Biochemist: The starting design is a 66-residue minibinder against a bacterial adenylyl-sulfate kinase.

Target: MSFTLWFTGLSGAGKTSLSSRLYEELLKRSAPVELLDGDVIRNNFAQDLTFSREHRNINVKRIGFLSKLLNKHGVVAIVAMISPYEEVREQNRQTIGNYIEVFVDCPIDVLEKRDPKGLYARAKKGIVKNFTGVSDPYERPQHPEVVVHTNVQTIEESLSVILEYLKEKSFIE

Starting binder: QEDRERRRRLRRRLRHRRALLRLLERILQDEEENPGEDGDDEVQQELMRPLRTYIRFKRRELAEAQ

Co-folded model of the target and the binder:
Amino acid sequence: MSFTLWFTGLSGAGKTSLSSRLYEELLKRSAPVELLDGDVIRNNFAQDLTFSREHRNINVKRIGFLSKLLNKHGVVAIVAMISPYEEVREQNRQTIGNYIEVFVDCPIDVLEKRDPKGLYARAKKGIVKNFTGVSDPYERPQHPEVVVHTNVQTIEESLSVILEYLKEKSFIE
Amino acid sequence: QEDRERRRRLRRRLRHRRALLRLLERILQDEEENPGEDGDDEVQQELMRPLRTYIRFKRRELAEAQ
Repeated sequence: MSFTLWFTGLSGAGKTSLSSRLYEELLKRSAPVELLDGDVIRNNFAQDLTFSREHRNINVKRIGFLSKLLNKHGVVAIVAMISPYEEVREQNRQTIGNYIEVFVDCPIDVLEKRDPKGLYARAKKGIVKNFTGVSDPYERPQHPEVVVHTNVQTIEESLSVILEYLKEKSFIE
Repeated sequence: QEDRERRRRLRRRLRHRRALLRLLERILQDEEENPGEDGDDEVQQELMRPLRTYIRFKRRELAEAQ
């Protein structure tokens, strides 16, 4: 059964780490699967898009469409994007159908303290514009299928929560 | 023993990448031959452009891994 796992959350919350681990787990199970990571997308084939609300929504809709096509052809899609706006996430939920939203929840004050790449500090100084959670809003998912709390869970604990949901709902064995 | 397992993982990933690229190319062909029932050529082309760009990226990624 093909489906889309859509990881949403603030920069640095753990979306890439968790999605990569899940991708490897599904590859071991011989599932046709593709990982669509927002940083990879931006660096390789969405360089024309800024971080404005309009352009973020265009990017999120593009990846929603690609996910639908992958699912139509029997490929599981794993998406890791900040995807800050609820309306477009909900549009993708409807478009895709078998859509599982994973909210990667980490409090912004924890992320600001960790700040390993210095992005939050630069955003607070105004050096980085349109930074979600600082100068731009992040709209928390209202009805995510899964929530993980990466400030208090290890990556293994967070991964187990996701895998248990997938097993319980019969998306995987 | 660890080197053997690492080589197995790499080979598995390469096989998966090749298979996925062939599937993506088939998806593109299917969508070009059978446009969506919604029928808006401008909307279809906007959606197909990201897919074409993605396929070019995956081709380059595979070539670099070989």

How does it sit?

Structural biologist: All structures and binding changes here are computed, not measured. The binder uses two helices. On the first, R13 pairs with target E24, H16 meets target L27, P32 and V33, and L20 and L23 rest on target V75. Further along, I27 touches target H73, while E31 touches target L69 and pairs with K72.

On the binder's second helix, L47 and M48 cover target F65, P50 meets target R62, and T53 meets target F45. Y54 lies against target L36, F45 and L66 and hydrogen-bonds to target E34, which also pairs with binder K58. Binder F57 covers target V40, N44 and F45.

Biochemist: What does the binder mutant I27F/E31Y do?

Structural biologist: Predicted binding is reduced. F27 keeps target H73 and adds L69, but Y31 has no stable contact. Losing the glutamate's salt bridge to target K72 may outweigh the added packing.

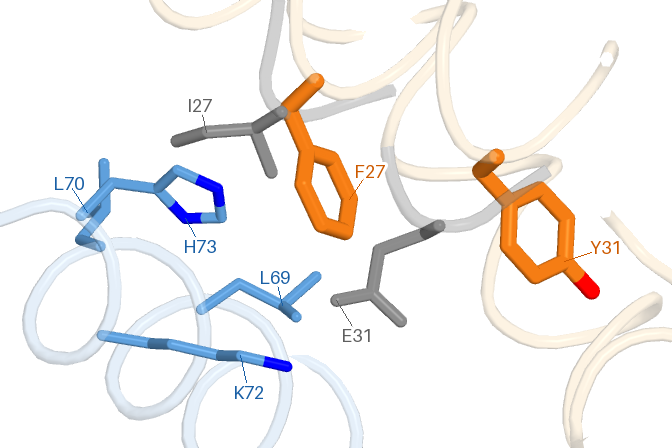
I27F/E31Y near target L69, K72 and H73, with old side chains gray, new ones orange and target residues blue. In every panel, a dashed line is a polar contact in that particular model; some don't hold up in repeat predictions, and the text doesn't count them.

Biochemist: And F57Y/R60K?

Structural biologist: Predicted binding is essentially unchanged. Tyrosine covers target V40, N44 and F45 as phenylalanine does, so the hydroxyl seems tolerated. Binder R60 only grazes target N44, leaving little for lysine to lose.

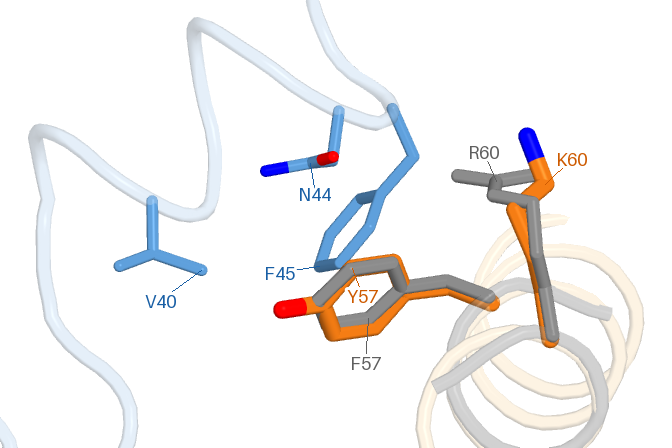
F57Y/R60K with target V40, N44 and F45.

Biochemist: What about I27M/D30M?

Structural biologist: The predicted effect is about neutral. M27 extends from target H73 to L69 and L70, M30 settles against H73, and binder E31 gains a hydrogen bond to it. These extra contacts bring no evident benefit.

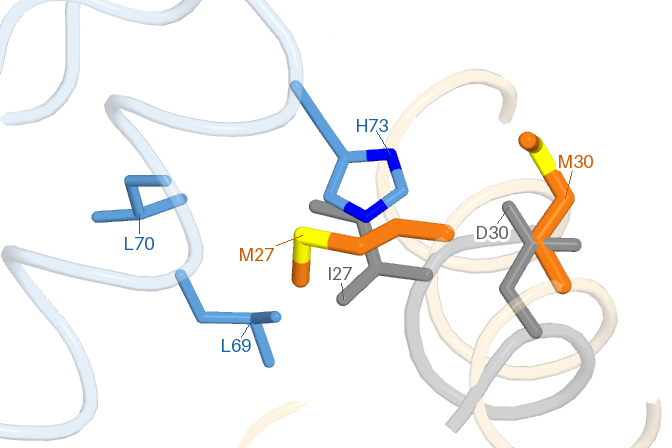
I27M/D30M with target L69, L70 and H73.

Biochemist: Suppose two leucines become aromatic, L23F/L24F.

Structural biologist: That is predicted to weaken binding. F23 adds target H73 to V75, and F24 rests on target L70, which leucine only brushes. The contacts don't explain the loss, though the rings may be too bulky.

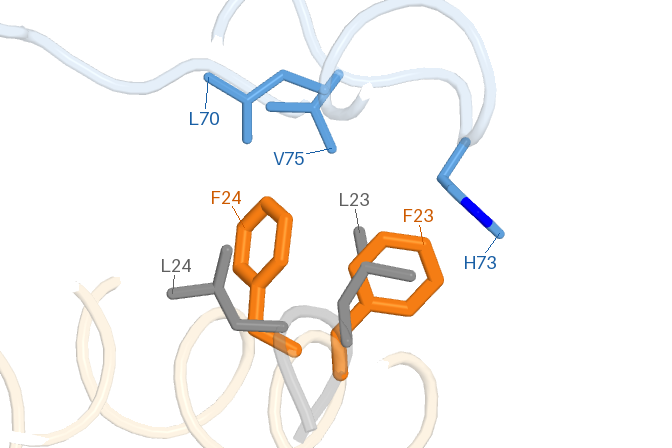
L23F/L24F with target L70, H73 and V75.

Biochemist: How does R13K/P50K fare?

Structural biologist: The predicted effect is negative. K13 loses arginine's salt bridge to target E24, and K50 replaces proline's packing on target R62 with a nearby positive charge, which probably repels it. Binder E46 gains a salt bridge to R62, but Y54 loses target L66.

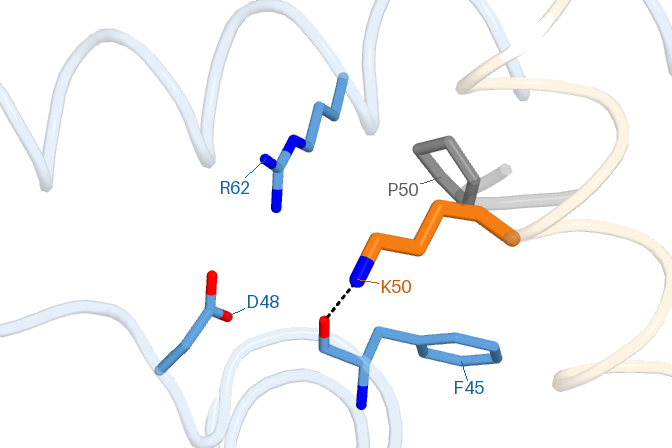
P50K with target F45, D48 and R62.

Biochemist: What happens with Y54T/R56A?

Structural biologist: Predicted binding drops. Threonine hardly reaches target E34, F45 and L66, so the tyrosine's packing and hydrogen bond disappear. Binder position 56 has no lasting contact either way, making Y54T the likelier cause.

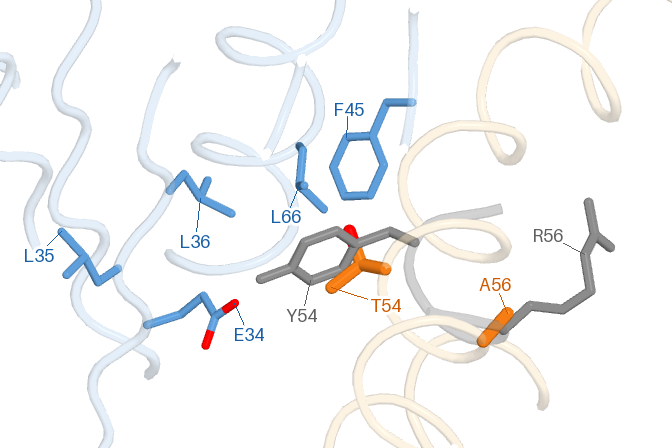
Y54T/R56A with target E34, L36, F45 and L66.

Biochemist: And I27D/Y54K?

Structural biologist: It is predicted to destabilize the complex greatly, and the pose is too uncertain for reading contacts. Both swaps put charges where isoleucine and tyrosine pack against the target, which is plausibly costly.

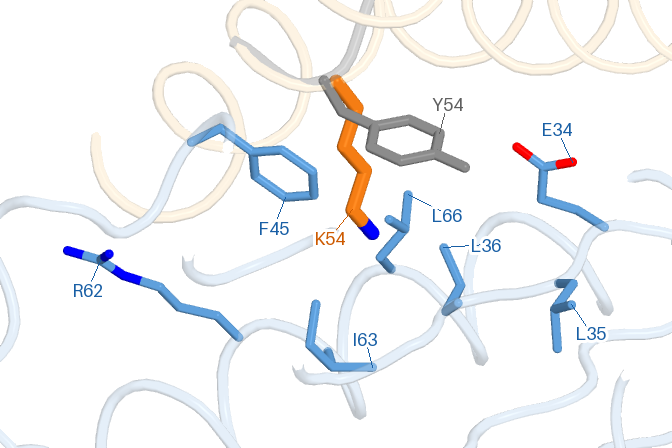
Y54K laid onto the earlier design's pose, with target E34, L36, F45 and L66.

Biochemist: What about D30E/R49K, which keeps both charges?

Structural biologist: Predicted binding stays about level. E30 only skims target H73, like the aspartate. K49 lacks arginine's close approach to the like-charged target R62, but finds no partner.

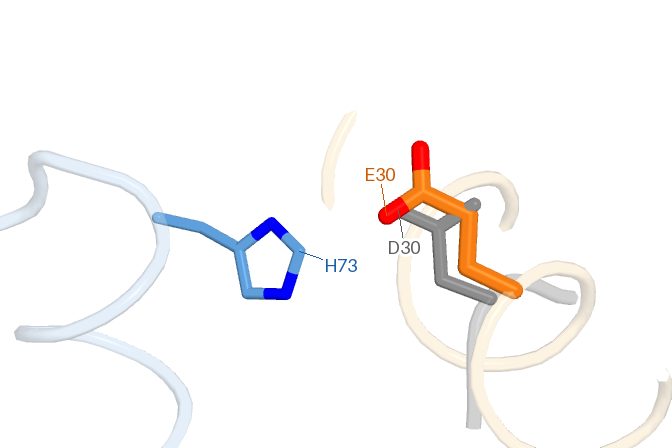
D30E with target H73.

Biochemist: Then L24Q/L47E?

Structural biologist: Predicted binding is reduced, with no reliable placement for the binder. L24 originally just grazes target L70, whereas L47 lies on target F65. A carboxylate probably suits that ring poorly, though the swaps aren't separated.

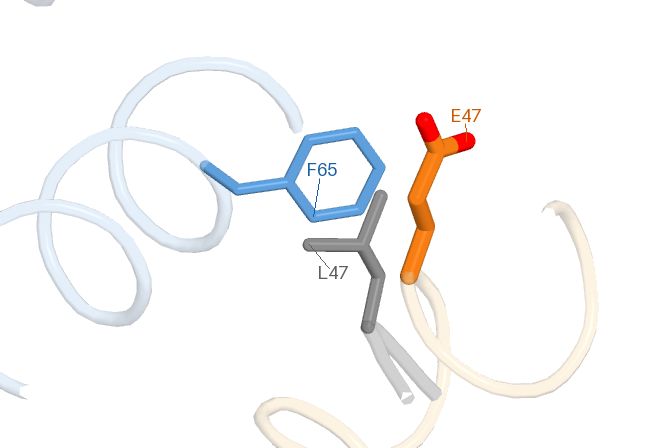
L47E with target F65.

Biochemist: How about M48V/T53Y?

Structural biologist: There is little predicted change. The shorter V48 lets go of target F65, while Y53 touches target F45 as threonine does. The starting sequence is still the best design so far.

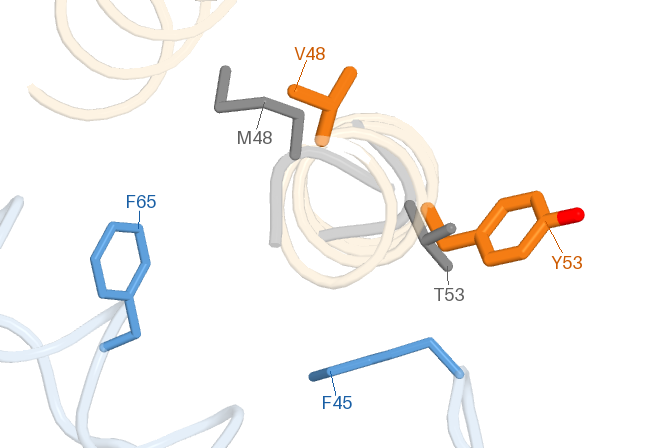
M48V/T53Y with target F45 and F65.

Biochemist: And L23F/F57M?

Structural biologist: This mutant is predicted to weaken binding, and its pose is uncertain. Methionine removes the flat ring that covers target V40, N44 and F45, but L23F, which enlarges the side chain at target V75, could also be responsible.

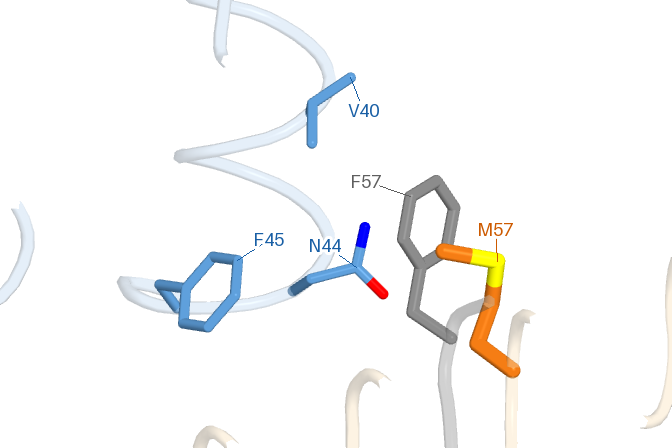
F57M with target V40, N44 and F45.

Biochemist: What if we shorten two side chains, I27V/E31D?

Structural biologist: The predicted effect is negative. V27 still meets target H73 and adds L69, but D31 loses target L69 and K72. As with tyrosine there, losing the glutamate's contacts is a plausible cause.

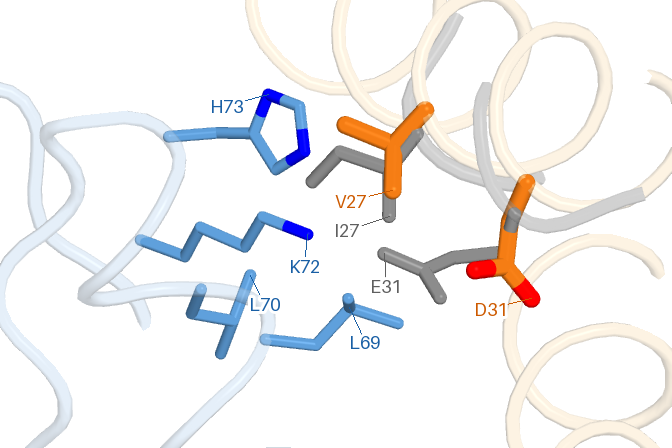
I27V/E31D with target L69, K72 and H73.

Biochemist: What does V43F/L47M do?

Structural biologist: It is predicted to strengthen binding. F43 reaches target F65, where valine has no regular contact, and M47 spans target F65 and R62. Binder L23 also gains target H73. Fuller nonpolar coverage around F65 may explain it. This becomes the best design so far.

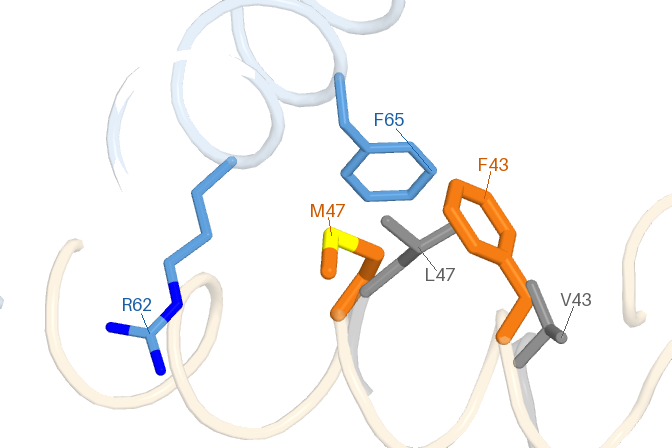
V43F/L47M with target R62 and F65.

Biochemist: On that background, D30E/T53R?

Structural biologist: Predicted binding is improved, and both swaps carry forward. E30 now hydrogen-bonds to target H73. In place of threonine's contact with target F45, R53 forms a salt bridge to target D48, despite lying near target R62. The earlier neutral mutant with D30E suggests arginine matters, but the background differs.

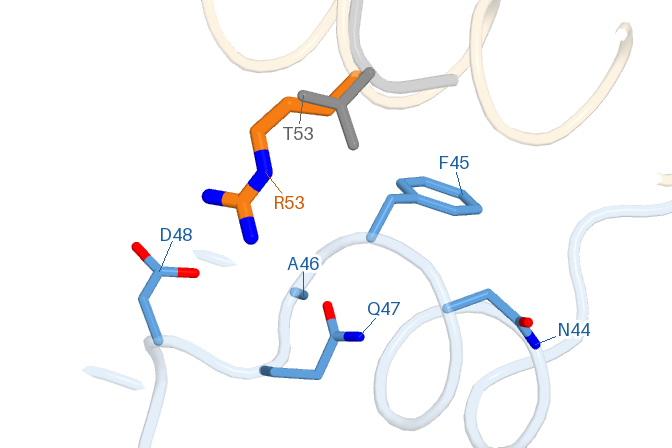
T53R with target F45, Q47 and D48.

Biochemist: Adding H16D/P50G?

Structural biologist: The predicted effect is positive, making this the best design so far. D16 gives up histidine's contacts with target L27, P32 and V33, and binder R13 and L20 also disengage. G50 scarcely touches target R62, but binder E46 now pairs with that arginine and lies against target I58. Removing proline may let the second helix settle better, though neither swap is isolated.

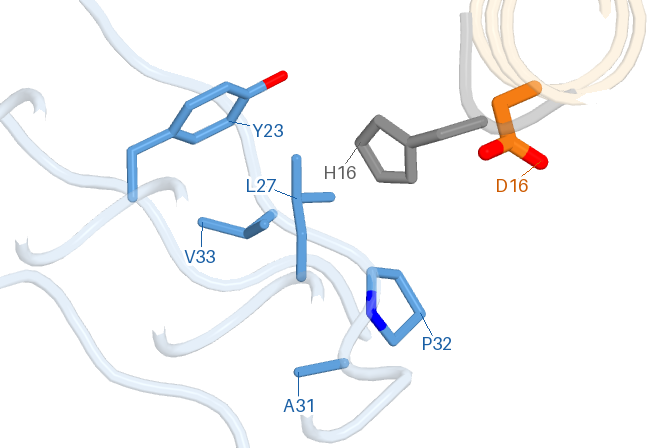
H16D with target L27, P32 and V33.

Biochemist: What about Y54T/F57D?

Structural biologist: Predicted binding falls sharply, and no dependable pose emerges. Both rings around target F45 are gone, along with the hydroxyl positioned for target E34. Small polar replacements probably cannot cover that largely nonpolar patch.

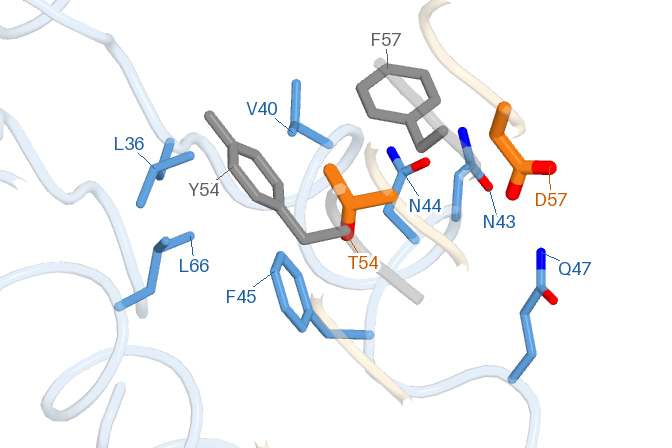
Y54T/F57D with target L36, V40, N44, F45 and L66.

Biochemist: And A19G/E46A?

Structural biologist: It is predicted to destabilize the complex substantially. A46 loses target I58 and the salt bridge to R62, while binder M47 loses target K61 and M48 loses target F65. That points to the glutamate as an anchor. Binder position 19 has no steady contact, but glycine could loosen its helix.

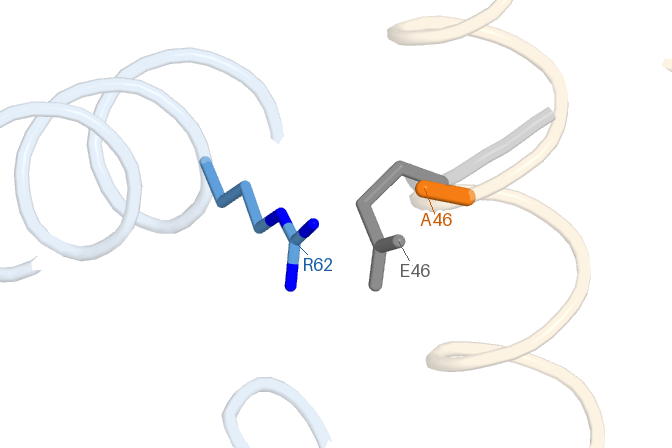
E46A with target R62, the old binder laid onto the new pose.

Biochemist: How does M47L/G50E fare?

Structural biologist: Predicted binding is greatly reduced, and the binder shifts. L47 keeps target F65 but loses K61 and R62. E50 touches F65 and forms a salt bridge with R62, yet binder E46 leaves target I58 and M48 leaves F65. The new charge pair apparently cannot offset the disturbed packing.

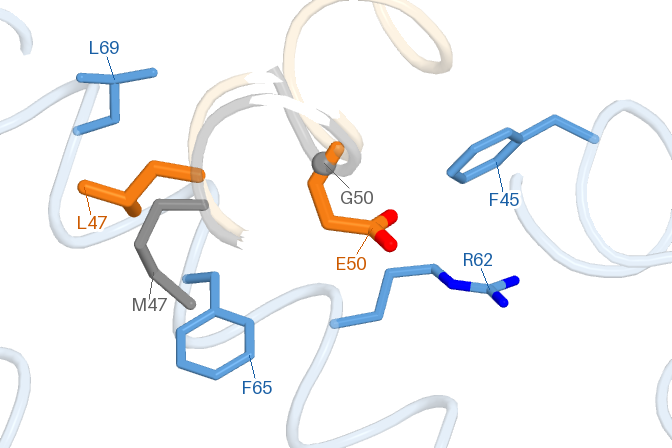
M47L/G50E with target F45, R62 and F65, the old binder laid onto the new pose.

Biochemist: And M47S/F57W?

Structural biologist: The predicted effect is strongly negative. Serine retains only target F65, losing K61 and R62, and binder E46 again leaves target I58. W57 keeps phenylalanine's partners, so the loss of methionine's reach seems likelier to matter, although tryptophan's bulk could contribute.

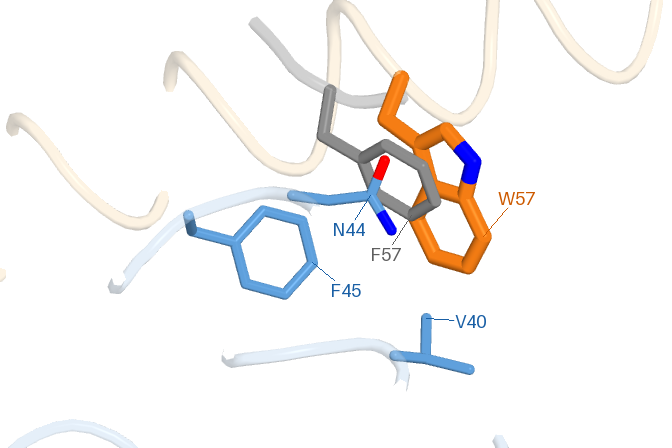
F57W with target V40, N44 and F45.

Biochemist: Which design is best overall?

Structural biologist: The one carrying H16D/D30E/V43F/L47M/P50G/T53R. Its predicted binding is much improved over the start, and its interface is modelled with confidence.

Final binder: QEDRERRRRLRRRLRDRRALLRLLERILQEEEENPGEDGDDEFQQEMMRGLRRYIRFKRRELAEAQ

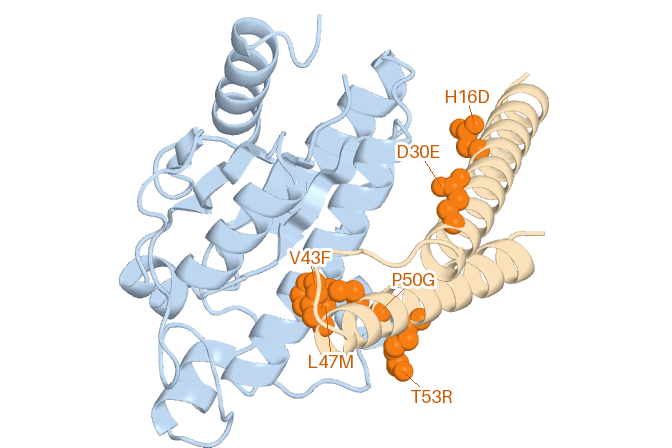
The whole final complex, with the target pale blue, the binder pale orange and side chains that differ from the start as orange spheres.

Biochemist: So what does this target want from a binder?

Structural biologist: The predictions favor an interface carried mainly by the binder's second helix. They favor tyrosine at 54, to cover target L36, F45 and L66 while hydrogen-bonding to E34, and phenylalanine or tyrosine at 57 for target V40, N44 and F45. Position 47 suits a long, flexible methionine across target K61, R62 and F65. Phenylalanine at 43 and glycine at 50 accompany predicted gains, though neither is isolated and F43's contact doesn't persist in the final model.

Around that core, the favored charges are binder E46 for target R62 and binder R53 for target D48, with binder K58 remaining paired to target E34. On the first helix, the predictions favor L23, a nonpolar residue at 27 and glutamates at 30 and 31, facing target L69 and H73, while the H16 contacts appear dispensable.

They argue against removing the rings at binder positions 54 and 57, shortening 46 or 47, placing lysine or glutamate at 50, or enlarging 23 to phenylalanine. Those warnings all rest on paired swaps, and extra contacts alone do not guarantee better predicted binding.